Interviewer: The target is an ASCH domain-containing protein from Amylolactobacillus.

Target sequence: MMNAKEFFEQARQVNAVPQDADLNDAWAFGVNASDLAKLVLHGVKTATSSGFEIYDVTHESLPKAGTYDVLLDDDHKPVCIILIDTVEVVPFSHVSAEHAFKEGEGDRALLSWQINHAKFFHRDYKKHKLVFNRHTSHVVLETFHVVFPTK

Starting minibinder: RRYSSSDDDDEVQRAEEIAALAEIAEEEGSGGSEEIQRPYLQVKLAFAADVLELLAEAGERNGGRVTRHDLELAAKAIIEAIEEFVRYLQSQ

Modelled complex:
Amino acid sequence: MMNAKEFFEQARQVNAVPQDADLNDAWAFGVNASDLAKLVLHGVKTATSSGFEIYDVTHESLPKAGTYDVLLDDDHKPVCIILIDTVEVVPFSHVSAEHAFKEGEGDRALLSWQINHAKFFHRDYKKHKLVFNRHTSHVVLETFHVVFPTK
Amino acid sequence: RRYSSSDDDDEVQRAEEIAALAEIAEEEGSGGSEEIQRPYLQVKLAFAADVLELLAEAGERNGGRVTRHDLELAAKAIIEAIEEFVRYLQSQ
């Protein structure tokens, strides 16, 4: 089936992305990627978060506003293209109820977001030989919207 | 990008987390049960503590929407931490 690069070219052919835009990255959410990708596709999920301190130890660049990513499902098949609108680094303890709502998961409330993400970050930081601390660790907050397929 | 905020099956997650910790232990030249069980217990205890503090903060500050689901997640986190502590003690 179509790979991410071919999927991006389809979007270019119908002017869903600028003619001079390049595919920045193609990725899937770490768990329940197909379900989360559907939330993104349908505009329910317009934000995500990641562990800031992880980027340094994995030698990865932070996401950048103005870039285009192909979002993949559990089978590594393209679902949609998103444009990254904003990127912000804040302490975990400073994440807002507005951001939690934009993540579009569960009841969309801040407390539920805090509990679920603390659970995830404790595990993920440990896998990278780091210690997550909800008072001192930082999160990378991204907002985005779907540009392809078009509505 | 590399993670999700939701997890459903705790036994699958436990197995995956233990496998990840075992891989780290092999890379560092350690491989004893203690090198896996102690870090895993530490993760569970740290998360349980966070849940209790977050619930307390929600109750004090924002008229907090502490749903039945949030209370169930908290109870589950605490029970899991206790179970892992018991497993740790039994391994001593």

Designer: All structures and changes in binding here are predicted, not measured.

Interviewer: Are binder mutations Arg2 to His, Ser4 to Thr and Phe47 to Tyr expected to enhance or reduce affinity?

Designer: Expected to do neither. In the opening loop, His2 only grazes the target, as Arg2 does, and Thr4 loses serine's hold on target Val31 and Leu36. On helix 2, Tyr47 keeps the ring's packing and adds a hydrogen bond to target Ile115's backbone. Gains and losses may cancel.

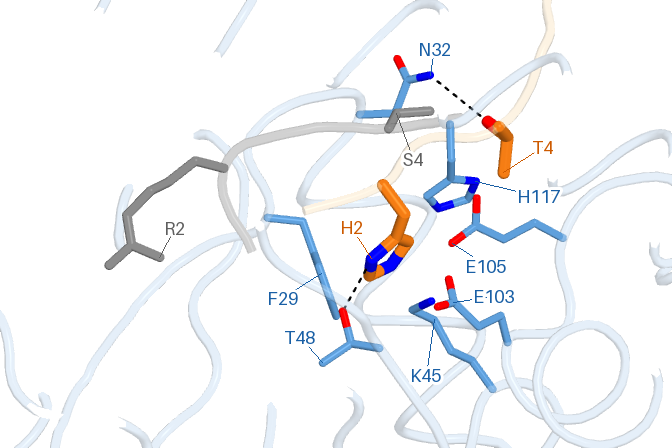
Arg2 to His and Ser4 to Thr near target Phe29 and Glu105, with old side chains gray (overlaid on the new pose), new ones orange and target residues blue. Dashes in these pictures mark polar contacts in a single prediction; the text counts only contacts that most of the models share.

Interviewer: Is binding diminished with Ser4 to Thr, Asp7 to Ser and Leu54 to His?

Designer: Yes, greatly, with no reliable complex predicted. Thr4 has already been tolerated and Asp7 hardly reaches the target. I suspect helix 2's Leu54, whose packing against target Gln114, Ile115 and Arg134 may not suit a polar ring.

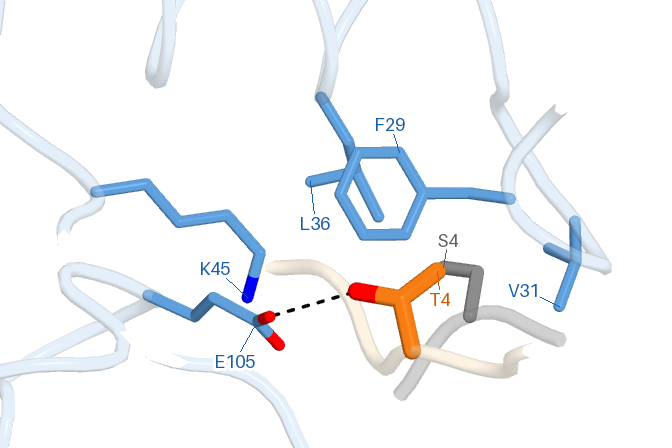
Ser4 to Thr near target Val31 and Leu36.

Interviewer: Tell me plainly whether Arg2 to Lys helps or harms.

Designer: Neither, really, as modelled. Arg2 brushes target Gly30, whereas Lys2 rests on target Phe120. The charge is preserved, but binder Ser5 loses its hydrogen bond to target Glu105. The loop seems to trade contacts easily.

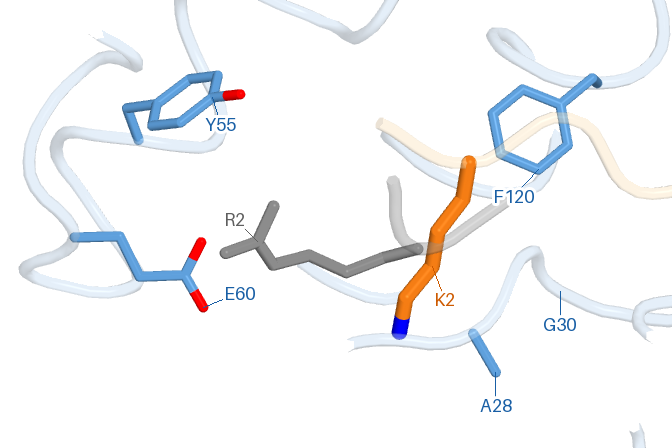
Arg2 to Lys near target Gly30 and Phe120.

Interviewer: Assess whether Ser5 to Asn, Phe47 to Tyr and Asp50 to Arg damage binding.

Designer: They do; predicted binding suffers badly, leaving no credible pose. In the parent sequence, Ser5 hydrogen-bonds to target Glu105, while helix 2's Asp50 hydrogen-bonds to target His122 and forms a salt bridge with target Arg134. Putting a positive charge beside that arginine is the likeliest problem, though it isn't isolated.

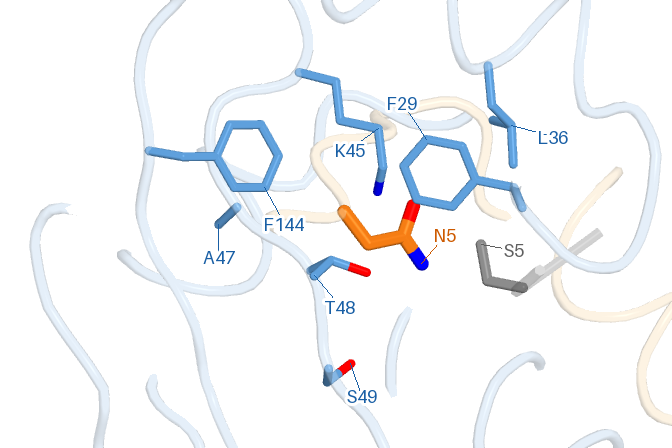
Ser5 to Asn, overlaid on the parent pose, near target Phe29 and Thr48.

Interviewer: Quick sanity check on Arg1 to Ala, Glu57 to Leu and Leu73 to Glu: gain, loss, or wash?

Designer: A large predicted loss. Arg1 has little contact to lose. Leu57 cannot keep glutamate's salt bridge to target Arg134, and helix 3's Glu73 gives up leucine's packing on target Ile115. Both plausibly mismatch their partners. Binder Glu17 also loses target Arg123.

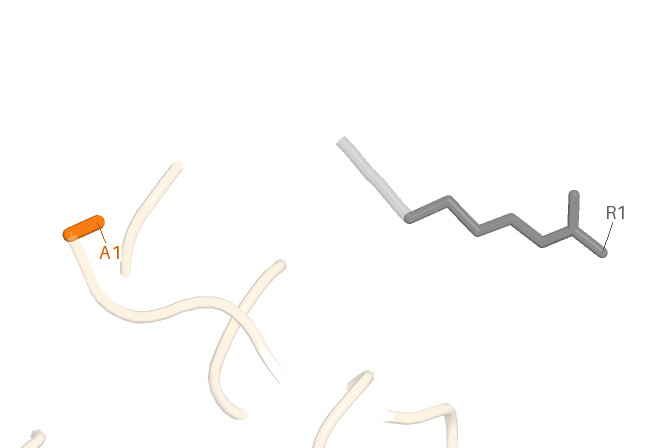
Arg1 to Ala, with the old binder overlaid on the new pose and no target residue close enough to draw.

Interviewer: Is Ser4 to Asp expected to enhance or reduce affinity?

Designer: Expected to do neither. Serine's hydrogen bond to target Val31's backbone goes, and aspartate merely skims target Leu36 and Glu105. That bond appears dispensable.

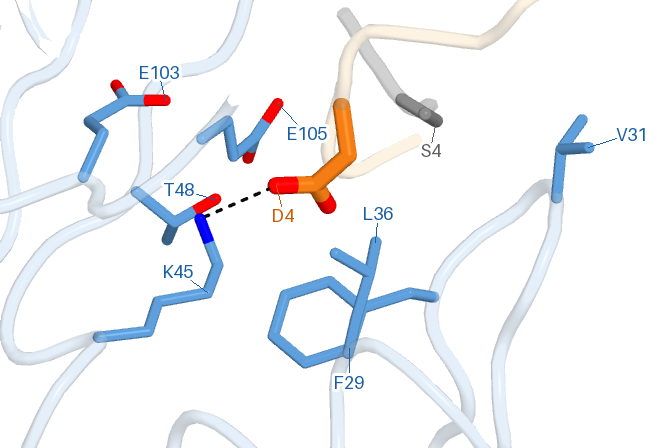
Ser4 to Asp near target Val31, Leu36 and Glu105.

Interviewer: Is binding diminished with Ser5 to Gly, Glu17 to Arg and Leu54 to Arg?

Designer: Yes, severely; the prediction finds no convincing complex. Glycine removes the hydroxyl that reaches target Glu105. Helix 1's Glu17 normally pairs with target Arg123, and Leu54 lies against target Ile115 and Arg134, so either new arginine could meet repulsion.

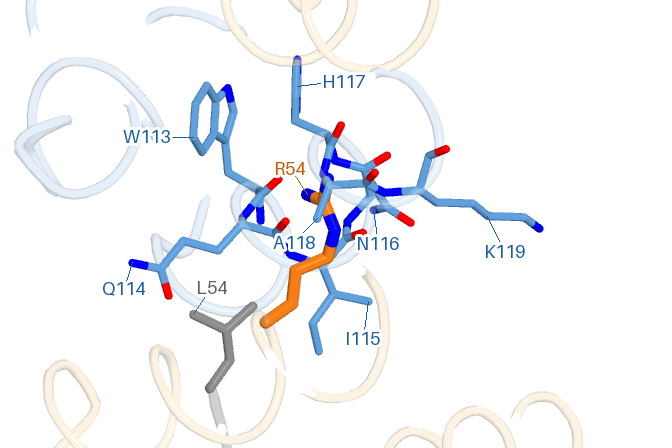
Leu54 to Arg, overlaid on the parent pose, near target Gln114 and Ile115.

Interviewer: Does Asp70 to Gln help or harm?

Designer: It helps predicted binding, and this variant becomes the parent sequence. Asp70, on helix 3, hydrogen-bonds to target Ser112 but sits near the negative target Asp107. Neutral glutamine loses that bond and keeps the packing on target Leu111. Relief from repulsion probably outweighs the loss.

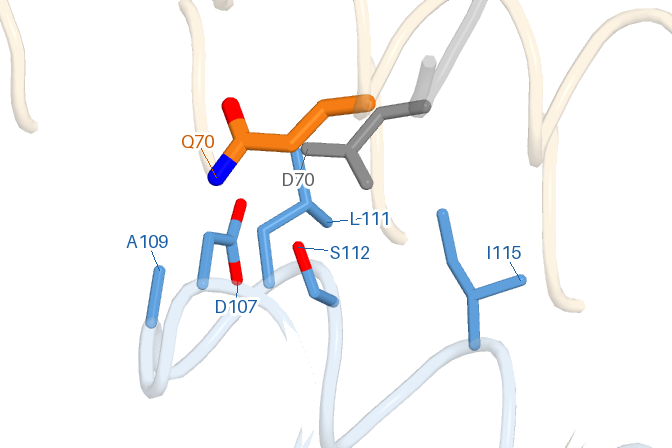
Asp70 to Gln near target Asp107, Leu111 and Ser112.

Interviewer: Assess whether Arg1 to Gln damages binding.

Designer: It doesn't; predicted binding is stable. Glutamine turns a glancing contact with target Glu60 into a hydrogen bond, perhaps worth little at a mobile chain end. The parent sequence stays.

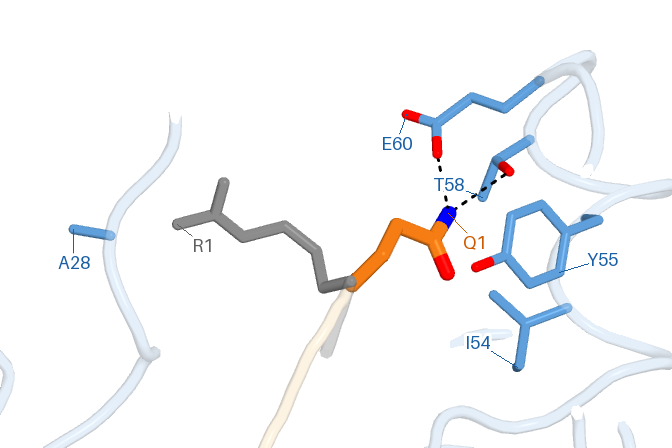
Arg1 to Gln near target Thr58 and Glu60.

Interviewer: Arg1 to Gln, Ala22 to Arg and Pro39 to Met together: gain, loss, or wash?

Designer: A predicted gain, and all three carry forward. Gln1 only grazes the target here and made no difference alone. Position 22, on helix 1, has no lasting contact either way. Met39 packs on target Lys126, which proline scarcely reaches, and methionine generally suits helices better. That is a plausible explanation, but Arg22 could contribute indirectly.

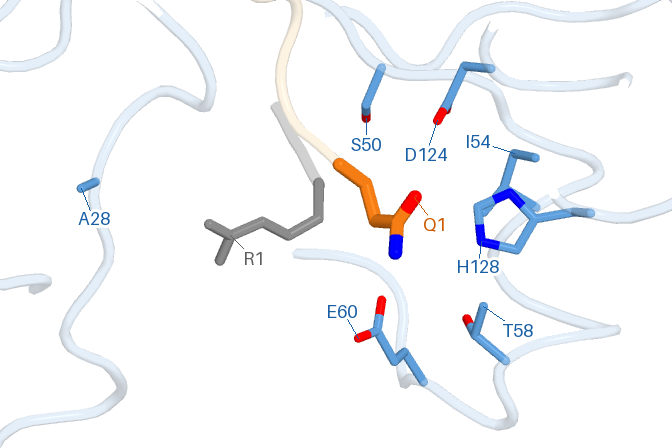
Arg1 to Gln near target Ser50, Thr58 and Glu60.

Interviewer: Are Val66 to Lys, Gln70 to Asn and Glu80 to Arg expected to enhance or reduce affinity?

Designer: Expected to reduce it sharply, with no dependable pose. Val66, in the loop before helix 3, and Gln70 both pack on target Leu111; a charged lysine and a shorter asparagine may cover it poorly. Arg80 also brings positive charge near target Lys119. I can't separate these effects.

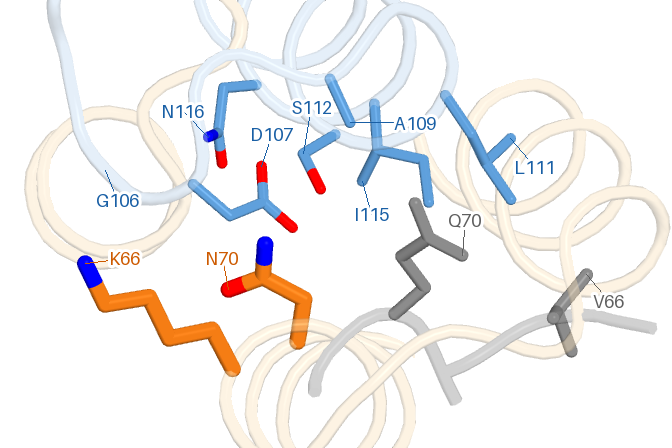
Gln70 to Asn and Val66 to Lys, overlaid on the parent pose, near target Asp107 and Leu111.

Interviewer: Is binding diminished with Leu21 to Ile, Val43 to Glu and Phe47 to Glu?

Designer: No, it is computed to be undiminished. Ile21 loses target Lys126, while Glu43 keeps that residue but loses target His122 and Arg123. Glu47 surrenders packing on target Ile115 and Ala118 yet forms a salt bridge with Arg123. On this positive surface, charge pairing may compensate for lost packing.

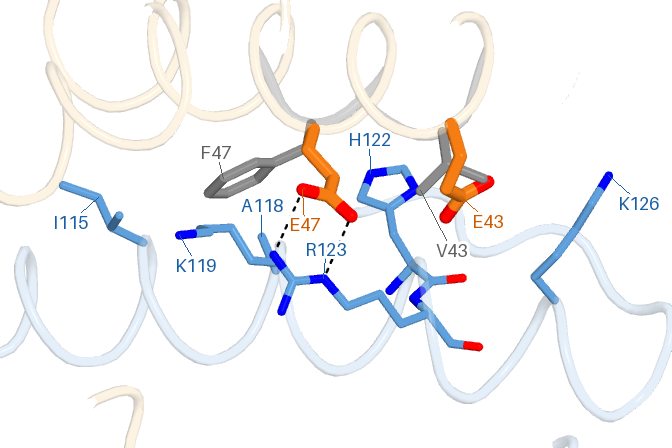
Phe47 to Glu and Val43 to Glu near target Lys119, His122, Arg123 and Lys126.

Interviewer: Tell me plainly whether Phe47 to Tyr alone helps or harms.

Designer: Neither, really, in the prediction. Both rings pack on target Ile115, Ala118, Lys119 and His122. The hydroxyl bonds to Ile115's backbone, perhaps only repaying the cost of shedding water.

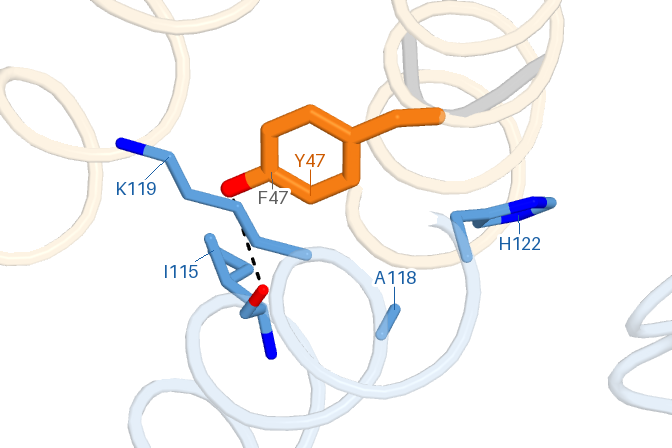
Phe47 to Tyr near target Ile115, Ala118, Lys119 and His122.

Interviewer: Assess whether Ser30 to Val damages binding.

Designer: It doesn't; modelled binding holds steady. This loop position makes no persistent target contact with either side chain.

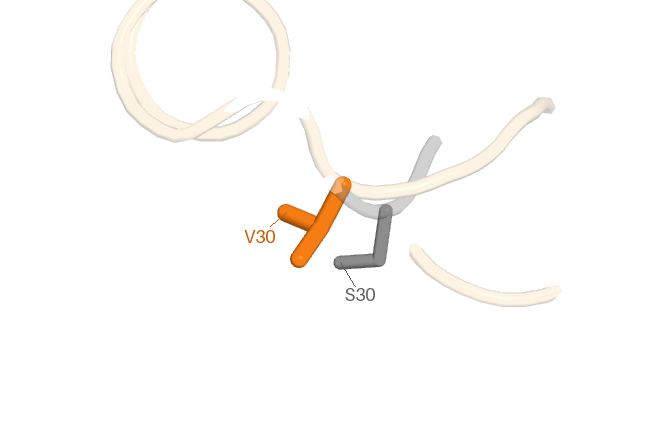
Ser30 to Val, with no target residue close enough to draw.

Interviewer: Quick check on Tyr3 to Arg: gain, loss, or wash?

Designer: A predicted wash. Tyr3 packs on target His117 and Phe120, and its backbone bonds to target Ser49. Arg3 instead lies against target Trp27, Phe29 and Thr48, forming salt bridges with target Asp69 and Glu142. Binder Ser4 takes over Ser49 and Phe120, so the loop seems to slide into an equivalent arrangement.

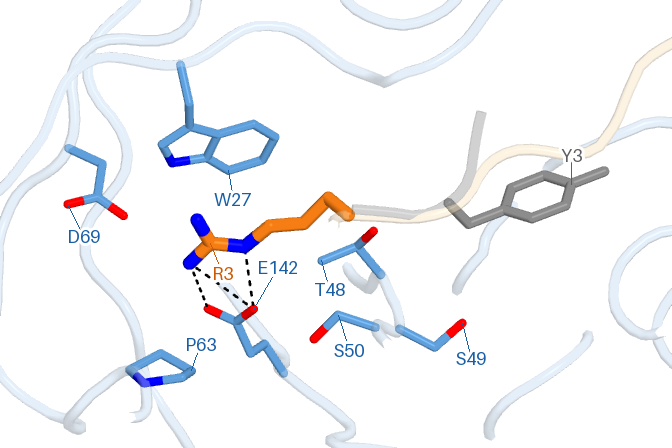
Tyr3 to Arg near target Trp27, Asp69 and Glu142.

Interviewer: Are Glu27 to Asn, Asp50 to Ile and Leu54 to Tyr expected to enhance or reduce affinity?

Designer: Expected to reduce it greatly; no trustworthy complex emerges. The mutations remove the acids that pair helix 1 with target Lys129 and helix 2 with target Arg134, and tyrosine may crowd leucine's place against target Ile115. Every variant changing Asp50 or Leu54 so far fares badly, though always alongside other mutations.

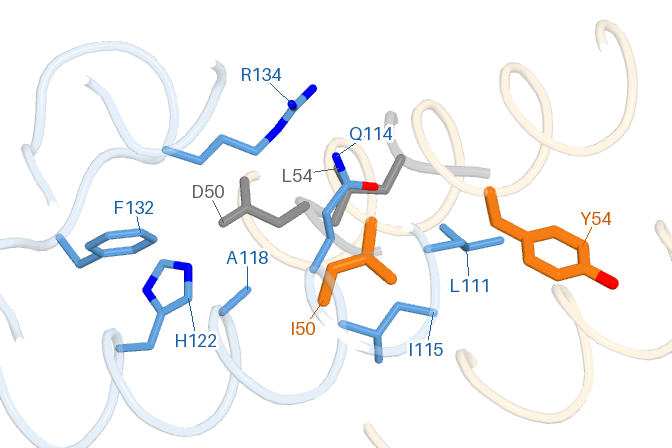
Asp50 to Ile and Leu54 to Tyr, overlaid on the parent pose, near target Ile115, His122 and Arg134.

Interviewer: Is binding diminished with Phe47 to Thr, Ala58 to Arg and Val66 to Tyr?

Designer: No, it is predicted to hold. Little Thr47 keeps only target Lys119, but binder Ala46 picks up target His122, and binder Gln42 hydrogen-bonds to target Lys126. Arg58 and Tyr66 still pack on target Leu111, suggesting room there for larger side chains.

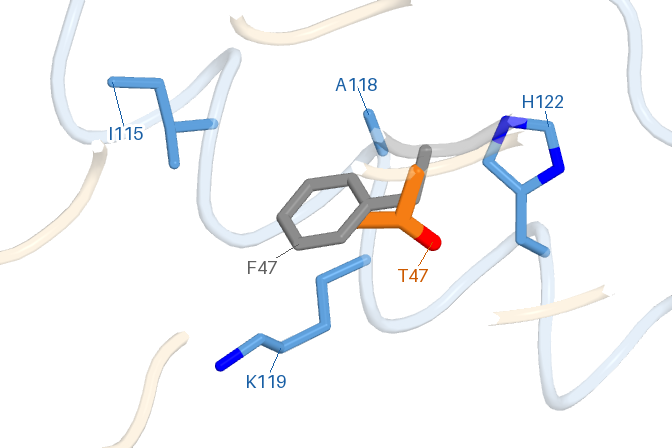
Phe47 to Thr near target Ile115, Lys119 and His122.

Interviewer: Does Thr67 to Trp help or harm?

Designer: Neither, as computed. This loop threonine just brushes target Asp107, and tryptophan finds no stable partner. Binder His69 and Gln70 gain hydrogen bonds to Asp107, with no evident benefit.

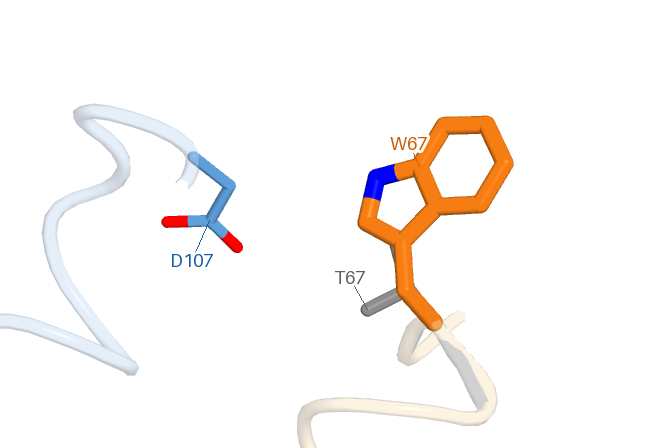
Thr67 to Trp near target Asp107.

Interviewer: Which design comes out best overall?

Designer: The one carrying Arg1 to Gln, Ala22 to Arg, Pro39 to Met and Asp70 to Gln, predicted to bind better than the start, with a confidently modelled interface.

Final sequence: QRYSSSDDDDEVQRAEEIAALREIAEEEGSGGSEEIQRMYLQVKLAFAADVLELLAEAGERNGGRVTRHQLELAAKAIIEAIEEFVRYLQSQ

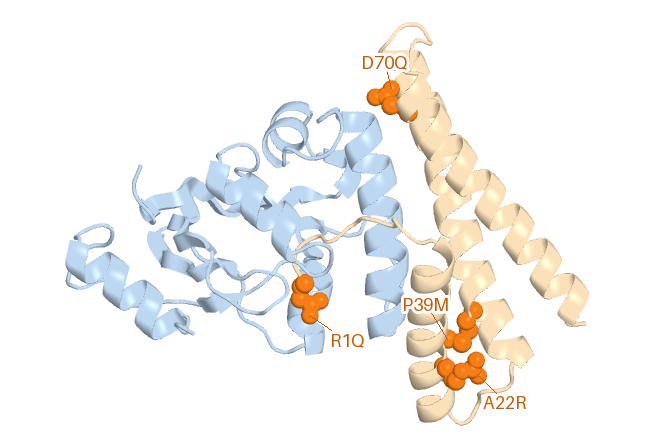
The final complex, with the target pale blue, the binder pale orange and side chains that differ from the start as orange spheres.

Interviewer: What does this target want from a binder?

Designer: The predictions favor acids facing its basic residues: binder Asp50, Glu53 and Glu57 around target Arg134, Glu17 at target Arg123, and Glu27 at target Lys129. They also favor nonpolar packing, with binder Leu54 and Leu73 on target Ile115, Val66 on target Leu111, and possibly Met39 on target Lys126. The clearest single lesson is neutral glutamine, rather than aspartate, at binder position 70 beside target Asp107.

Binder position 47 accepts aromatic, acidic or small side chains in the combinations tried, and the first few residues tolerate many changes. Avoid stripping or reversing the acids, or replacing Leu54 and Leu73 with polar or charged residues, though those warnings rest on variants with several mutations. An extra hydrogen bond alone is no guarantee of better predicted binding.